Student: Which surface of the target does this nanobody cover?

Tutor: The target is L-serine deaminase from Clostridium, possibly a single domain of it. The nanobody covers a patch of helices, loops and strand edges, with hydrophobic side chains flanked by charged ones. All structures and outcomes here come from computation, and none has been checked by experiment.

Student: The target sequence is: MDISIMDVIGPVMIGPSSSHTAGAARLGGAARALCGKTFNRAEFGLHGSFAKTYRGHGTDLALLAGIIGMSPEDGRIPDAFQIAAEQGLTWKFFEKQMEGVHENAVEIRLFDGEEQVLCMVGSSIGGGRIMINDLNGCRIDLSAELPAIVISHMDRKGMIHQITSVLLDEDMNVGTLKLTRNTKGEHALSIIEVDESVDDKILERLRRIPDVLSVQAVQI

The starting nanobody, numbered sequentially rather than by an antibody scheme, is: QVQLVESGGGLVQAGGSLRLSCGASGTKIIPDRMGWYRQASGKQRELVASISDIGITNYADSVKGRFTISRDNAKNTVYLQMNSLKPEDTAVYYCKATLKIAPGPSEYWGQGTQVTVSS

In silico complex, binder last:
Amino acid sequence: MDISIMDVIGPVMIGPSSSHTAGAARLGGAARALCGKTFNRAEFGLHGSFAKTYRGHGTDLALLAGIIGMSPEDGRIPDAFQIAAEQGLTWKFFEKQMEGVHENAVEIRLFDGEEQVLCMVGSSIGGGRIMINDLNGCRIDLSAELPAIVISHMDRKGMIHQITSVLLDEDMNVGTLKLTRNTKGEHALSIIEVDESVDDKILERLRRIPDVLSVQAVQI
Amino acid sequence: QVQLVESGGGLVQAGGSLRLSCGASGTKIIPDRMGWYRQASGKQRELVASISDIGITNYADSVKGRFTISRDNAKNTVYLQMNSLKPEDTAVYYCKATLKIAPGPSEYWGQGTQVTVSS
Repeated sequence: MDISIMDVIGPVMIGPSSSHTAGAARLGGAARALCGKTFNRAEFGLHGSFAKTYRGHGTDLALLAGIIGMSPEDGRIPDAFQIAAEQGLTWKFFEKQMEGVHENAVEIRLFDGEEQVLCMVGSSIGGGRIMINDLNGCRIDLSAELPAIVISHMDRKGMIHQITSVLLDEDMNVGTLKLTRNTKGEHALSIIEVDESVDDKILERLRRIPDVLSVQAVQI
Repeated sequence: QVQLVESGGGLVQAGGSLRLSCGASGTKIIPDRMGWYRQASGKQRELVASISDIGITNYADSVKGRFTISRDNAKNTVYLQMNSLKPEDTAVYYCKATLKIAPGPSEYWGQGTQVTVSS
């Protein structure tokens, strides 16, 4: 993988300066954004090249930095472990073999005590770019380069109609829409990339649709 | 301890502008949401504007088009630009921050700054 395009314009000049580190911070940020609940513990299962190199490139710092809200350019990334520990967050990093994923993949699990509140698999694919491969057991393959709305809902007739009616009323232009099921007749995820910035009014309207379980927005 | 410190309040004539700022100290964790609430004498505290760590905003209908919220995550600071001020905007303005990391308090409030708009 060649990152030459990003050498000029990438997140290079503050803290860890590689596209490897920027992608890691964006993965942490994505997990944080997609988590609709508070958490106090994080587990990072690292695959392939991530597992082999994470300490030497500051990948572990960057992943945790993203979890605590730092952007890839944040000059405080080198302090992420100290900052997180002072706030009472605990974490661990370990190697995890995964099939069908990029060599720089991570599984991020977030917990509130013993309750798992998020499981995300994501990849750092070069140039500081990411792919969110899976969310809570559903394959989603979302780059989040456009603003994206991720809706967990019951697998009910008419759900897409209700969701898109809200988006139309709010004058949102849909770039992509994907519905994926975890279990037929039970739960689904709707992933919608839009051209416009997302405000909280739209998210709250979506949350009021019957059988919607959660609504989160992500922008990388 | 996490503390929120507001500044920028004061007296201004109707039609004027003020800019409020609020810095969060005592933590380097980026708040998941920061915002402004106000309480006029004899009324309940109400949301004015809030903004998430990724820029998702929420405005009260009464201030849309006149007020703009923004934040600087590196400084843990939120700003409220208030334009076209009206006497009914007179209130104590409170900064609020929420944290996504448990344990500990998930919400923090500032002590407030007075904004007075004269007719």

What happens with tryptophan's smaller relative, tyrosine, in place of the binder's Ile101?

Tutor: Ile101, in CDR3, rests against the target's Phe39 and Leu89. Predicted affinity falls sharply relative to the starting design, which is our reference, the best design so far. The mutant has no reliable docked position, so I can only infer that a large ring fits this hydrophobic spot badly.

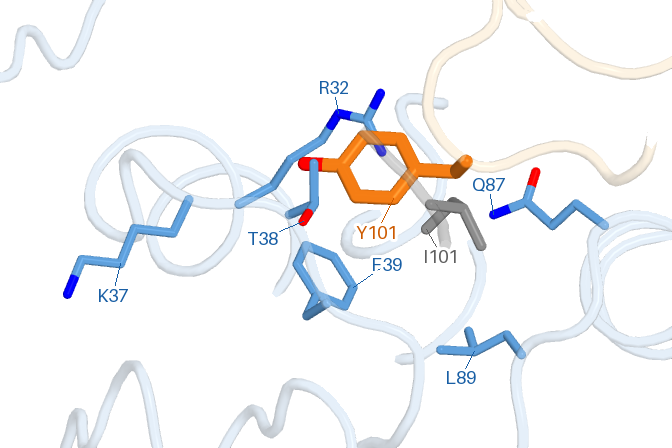
Tyrosine in place of Ile101 near the target's Phe39, Gln87 and Leu89, with the old side chain gray, the new one orange and target residues blue. Dashes in these pictures mark polar contacts in a single prediction; the text follows the consensus of the predictions, so the two can differ.

Student: And glycine in place of Lys100?

Tutor: This CDR3 lysine hydrogen-bonds to the backbone of the target's Arg32 and Cys35, lies against Phe39 and pairs with its backbone. The mutant is a far poorer predicted binder, with an uncertain placement. Glycine removes the side chain that reaches those backbone groups, and probably loosens the loop too.

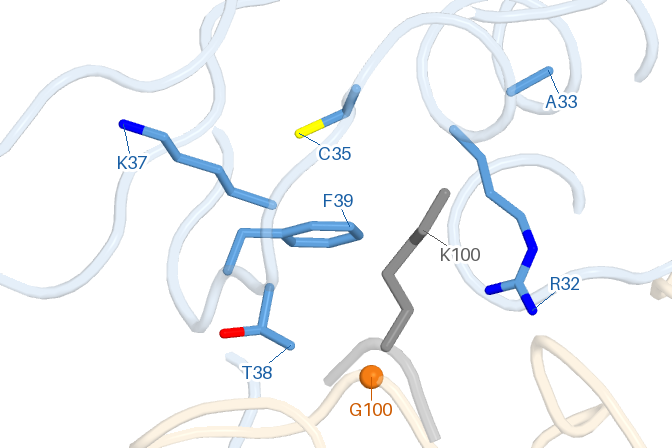
Glycine in place of Lys100, overlaid on the reference pose, with the target's Arg32, Cys35 and Phe39.

Student: What about leucine in place of Ala102?

Tutor: Ala102 only grazes the target's Phe39 and Gln87. The mutant is predicted to bind more weakly. No dependable pose emerges, but there may be little room for a larger side chain.

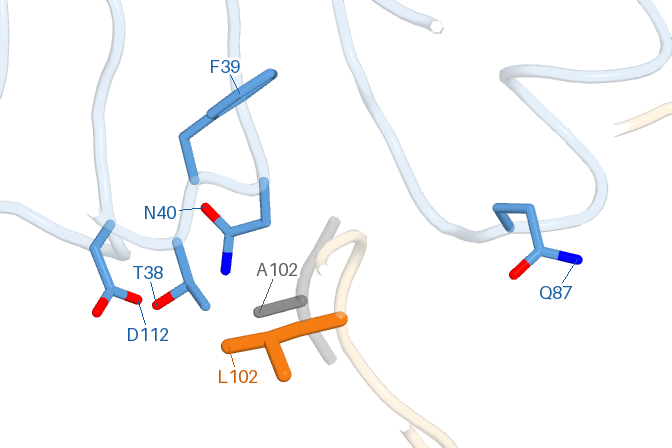
Leucine in place of Ala102, near the target's Thr38, Phe39, Asn40 and Gln87.

Student: Suppose we put glutamate in place of Ile101.

Tutor: That again replaces the side chain lying on the target's Phe39 and Leu89. The edit is predicted to be strongly deleterious, and the binding position is unresolved. Burying a charge among hydrophobic groups is likely to be costly.

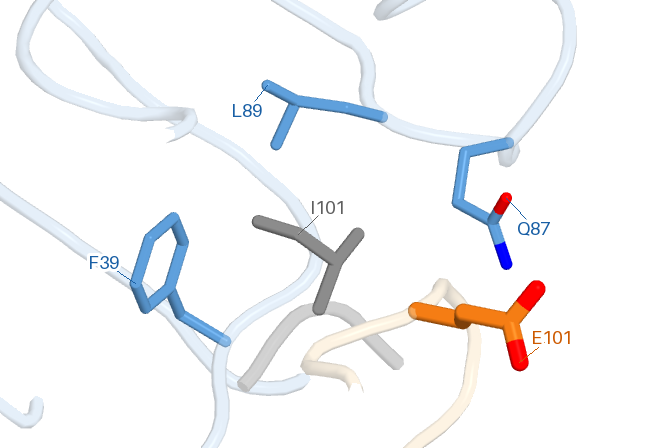
Glutamate in place of Ile101, overlaid on the reference pose, with the target's Phe39, Gln87 and Leu89.

Student: How does phenylalanine in place of Pro31 fare?

Tutor: Pro31, in CDR1, just brushes the target's Arg32. Predicted affinity rises, and this mutant becomes the reference. Phenylalanine hardly touches Arg32 either, so its own contacts don't explain the gain. Elsewhere, the binder's Ile30 now meets Arg76 and Lys100 settles against Arg32 and Cys35, while Thr27 loses its bond to Gln87 and Ile29 leaves Ile68 and Ile83. Replacing the proline may let the loop rearrange.

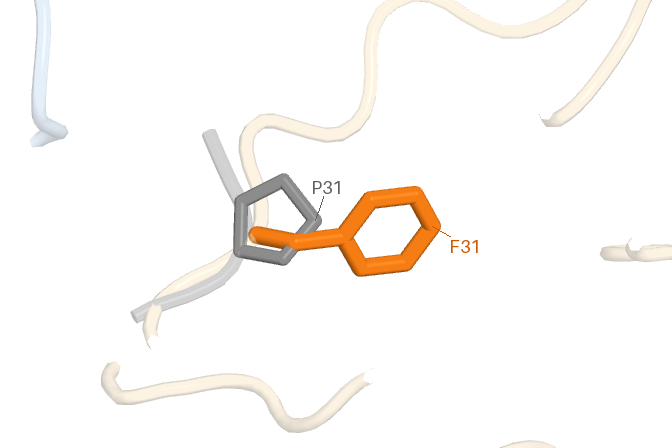
Phenylalanine in place of Pro31, with no target residue close enough to be drawn.

Student: What does arginine in place of Pro103 do?

Tutor: In the current reference, this CDR3 proline has no persistent contact with the target. The mutant is predicted to bind more tightly, so the edit is kept alongside Phe31. Arg103 lies against the target's Asn40 and Gly88 and hydrogen-bonds to the backbone of both, although Lys100 gives up its bond to Arg32. A long hydrogen-bond donor seems to reach groups that proline cannot.

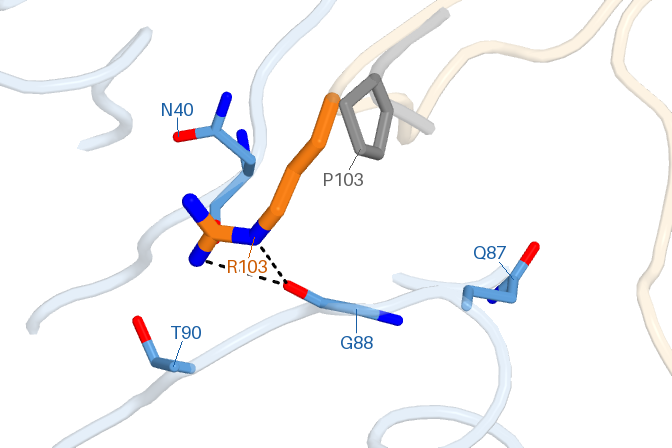
Arginine in place of Pro103, with the target's Asn40, Gln87, Gly88 and Thr90.

Student: And phenylalanine in place of Leu99?

Tutor: Leu99, also in CDR3, makes only glancing contact with the target's Thr38. The modelled interface deteriorates greatly. Phe99 finds no lasting partner, and although Lys100 regains its bond to Arg32, both Ala102 and Arg103 lose hydrogen bonds to the target's Asn40. Leucine may matter for holding the loop in shape.

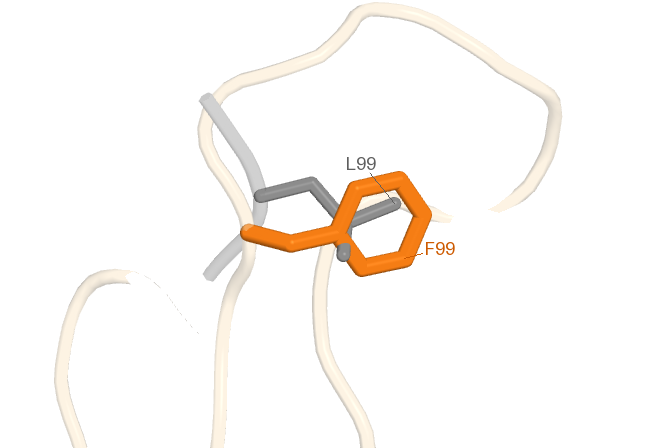
Phenylalanine in place of Leu99, with no target residue near enough to show.

Student: What about threonine in place of Asn58?

Tutor: Asn58, in CDR2, sits against the target's Asp200. This mutant is a better predicted binder and takes over as the reference. Thr58 keeps that contact and adds a hydrogen bond to the Asp200 backbone, which suggests that a short hydroxyl side chain suits the spacing. The binder's Ile56 leaves Asp200, but Ile30 gains contact with Ile68 and Ile83 and a backbone hydrogen bond to Gln87, which may also contribute.

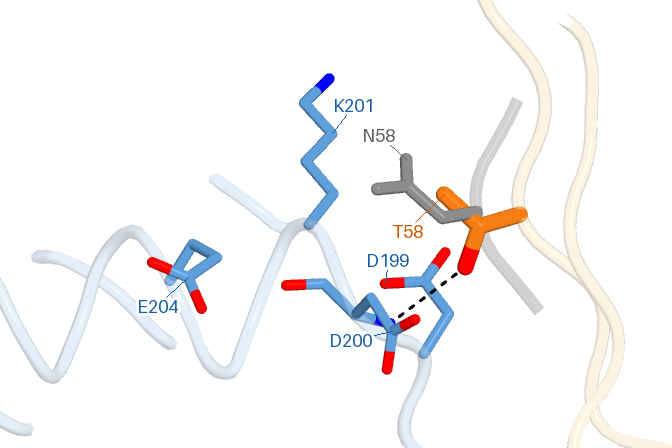
Threonine in place of Asn58, with the target's Asp199, Asp200 and Lys201.

Student: Does isoleucine in place of Lys28 change anything?

Tutor: Lys28, in CDR1, leans on the target's Ile83. The edit is predicted to be neutral, and the reference stands. Isoleucine makes the same contact, while the binder's Ile29 slips off Gln87. Either hydrocarbon surface appears to serve, with no evident need for the charge.

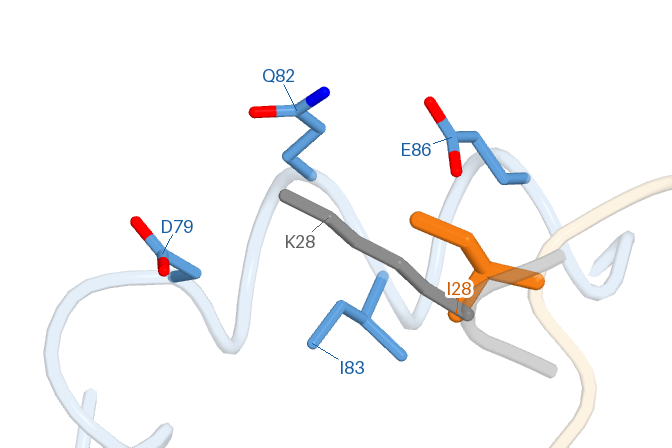
Isoleucine in place of Lys28, near the target's Gln82, Ile83 and Glu86.

Student: And aspartate in place of Thr27?

Tutor: In the reference, Thr27 hydrogen-bonds to the target's Glu86. Predicted affinity is essentially unchanged, so threonine stays. Asp27 has no stable contact, and Ile29 again leaves Gln87. The bond to Glu86 is probably worth little, as is common where water can substitute.

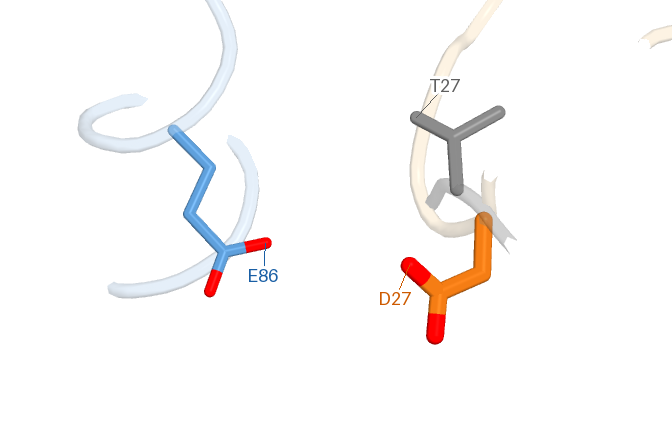
Aspartate in place of Thr27, with the target's Glu86.

Student: How about glutamine in place of the binder's Asp32?

Tutor: That CDR1 aspartate forms a salt bridge with the target's Arg32. The mutant is predicted to bind about as tightly, and the edit is not adopted. Glutamine only skims the arginine, and Ile30 loses Ile68, Ile83 and Gln87. New contacts may compensate: the binder's Ile29 meets Glu86, Ile30 meets Gly69 and Ile101 meets Ile67.

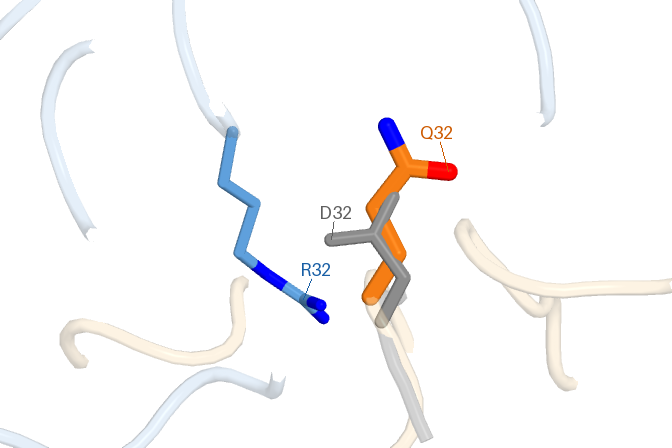
Glutamine in place of the binder's Asp32, with the target's Arg32.

Student: What happens with methionine in place of Ile101?

Tutor: Ile101 now nestles among the target's Phe39, Ile68, Gln87 and Leu89. Predicted affinity falls steeply. Methionine keeps most of those neighbours but trades Ile68 for Asn40, and the binder's Ile30 loses Ile68, Ile83 and Gln87. A new salt bridge from Lys28 to the target's Asp79 doesn't make up for it. Together with tyrosine and glutamate, this suggests that the site needs isoleucine's compact, branched shape as well as its hydrophobicity.

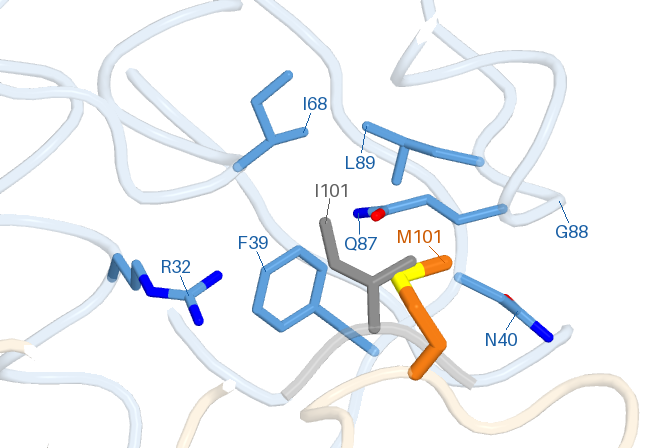
Methionine in place of Ile101, among the target's Phe39, Asn40, Ile68, Gln87 and Leu89.

Student: And tyrosine in place of Thr58?

Tutor: Thr58 touches the target's Asp200 and bonds to its backbone. The mutant is a poorer predicted binder. Tyrosine still touches Asp200, but that hydrogen bond goes, as does one from the binder's Ser50, though Thr57 gains a backbone pairing there. Tyrosine's hydroxyl presumably sits too far out to do threonine's job.

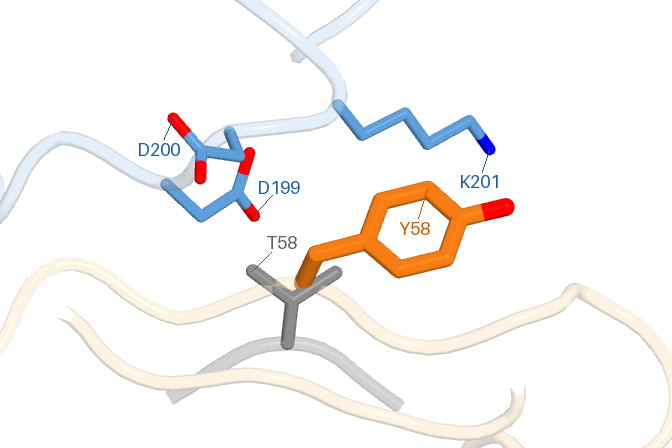
Tyrosine in place of Thr58, with the target's Asp199, Asp200 and Lys201.

Student: What about glutamine in place of Leu99?

Tutor: Leu99 lightly touches the target's Thr38 and Gln87. The mutant is predicted to bind much more weakly. Gln99 still grazes Thr38, but the binder's Asp32 loses its salt bridge and Ile30 leaves Ile83 and Gln87. As with phenylalanine, direct contacts explain little, so I suspect that leucine supports the binder's own loops.

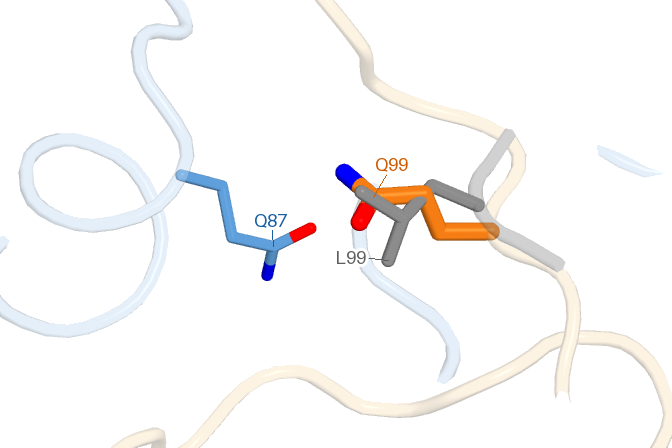
Glutamine in place of Leu99, with the target's Gln87.

Student: How does proline in place of Ile56 turn out?

Tutor: Ile56, in CDR2, lies across the target's Asp199 and Gln219. The modelled interface deteriorates. Proline makes only faint contact with Val198 and Gln219, and the salt bridge from the binder's Asp32 disappears. The ring probably offers less reach and constrains the loop.

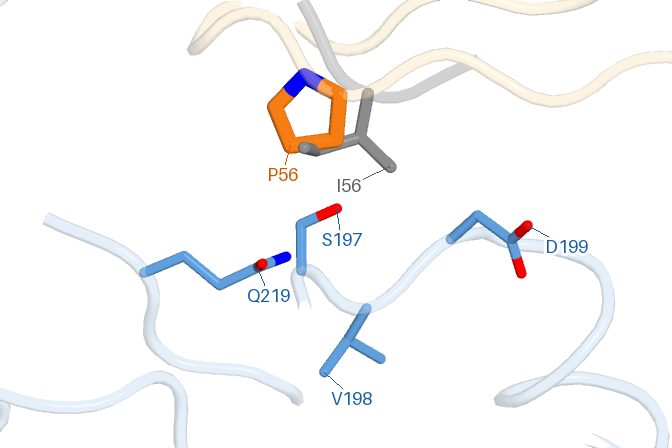
Proline in place of Ile56, near the target's Val198, Asp199 and Gln219.

Student: And isoleucine in place of Ala102?

Tutor: In the reference, Ala102 uses its backbone to hydrogen-bond with the target's Phe39 and Asn40. The edit is predicted to be highly deleterious. Isoleucine keeps those bonds and adds contact with Thr38, yet the binder's Ser50 and Thr58 lose their bonds to Asp200, while Ile56 and Thr57 engage it instead. Extra bulk may shift the whole binder, which would fit the leucine result too.

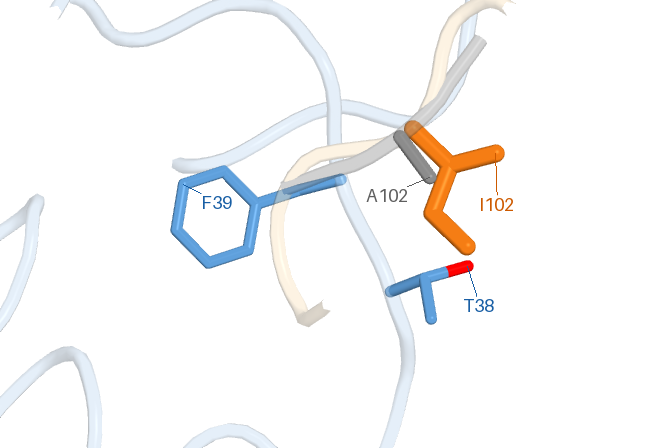
Isoleucine in place of Ala102, with the target's Thr38 and Phe39.

Student: Which design comes out best overall?

Tutor: The one combining Phe31, Arg103 and Thr58. It is a far better predicted binder than the start, and its interface is modelled with confidence.

Its sequence is: QVQLVESGGGLVQAGGSLRLSCGASGTKIIFDRMGWYRQASGKQRELVASISDIGITTYADSVKGRFTISRDNAKNTVYLQMNSLKPEDTAVYYCKATLKIARGPSEYWGQGTQVTVSS

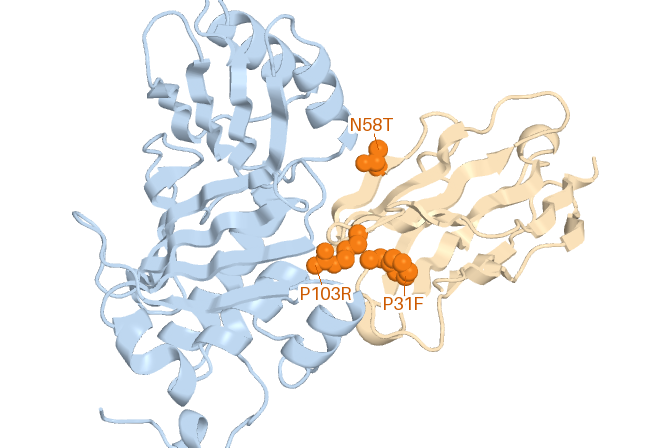
The whole final complex, with the target pale blue, the binder pale orange and the side chains that differ from the start as orange spheres.

Student: So what does this target want from a binder?

Tutor: The predictions favor a closely fitted CDR3: leucine at 99, lysine at 100 to reach the target's backbone around Cys35, isoleucine at 101 against Phe39 and Leu89, a small alanine at 102, and arginine at 103 to bond with Asn40 and Gly88. In CDR2, they favor isoleucine at 56 and a short hydroxyl side chain at 58 beside the target's Asp200.

In CDR1, they prefer phenylalanine to proline at 31, while 27, 28 and 32 tolerate the edits tried. The binder's Ile30, on a hydrophobic patch, and Arg33 and Asp53, in salt bridges, also contribute contacts but are never varied. The predictions argue against a ring, charge or flexible chain at 101, glycine at 100, bulk at 102 or 58, proline at 56, and an aromatic or polar replacement at 99, even though that leucine hardly meets the target.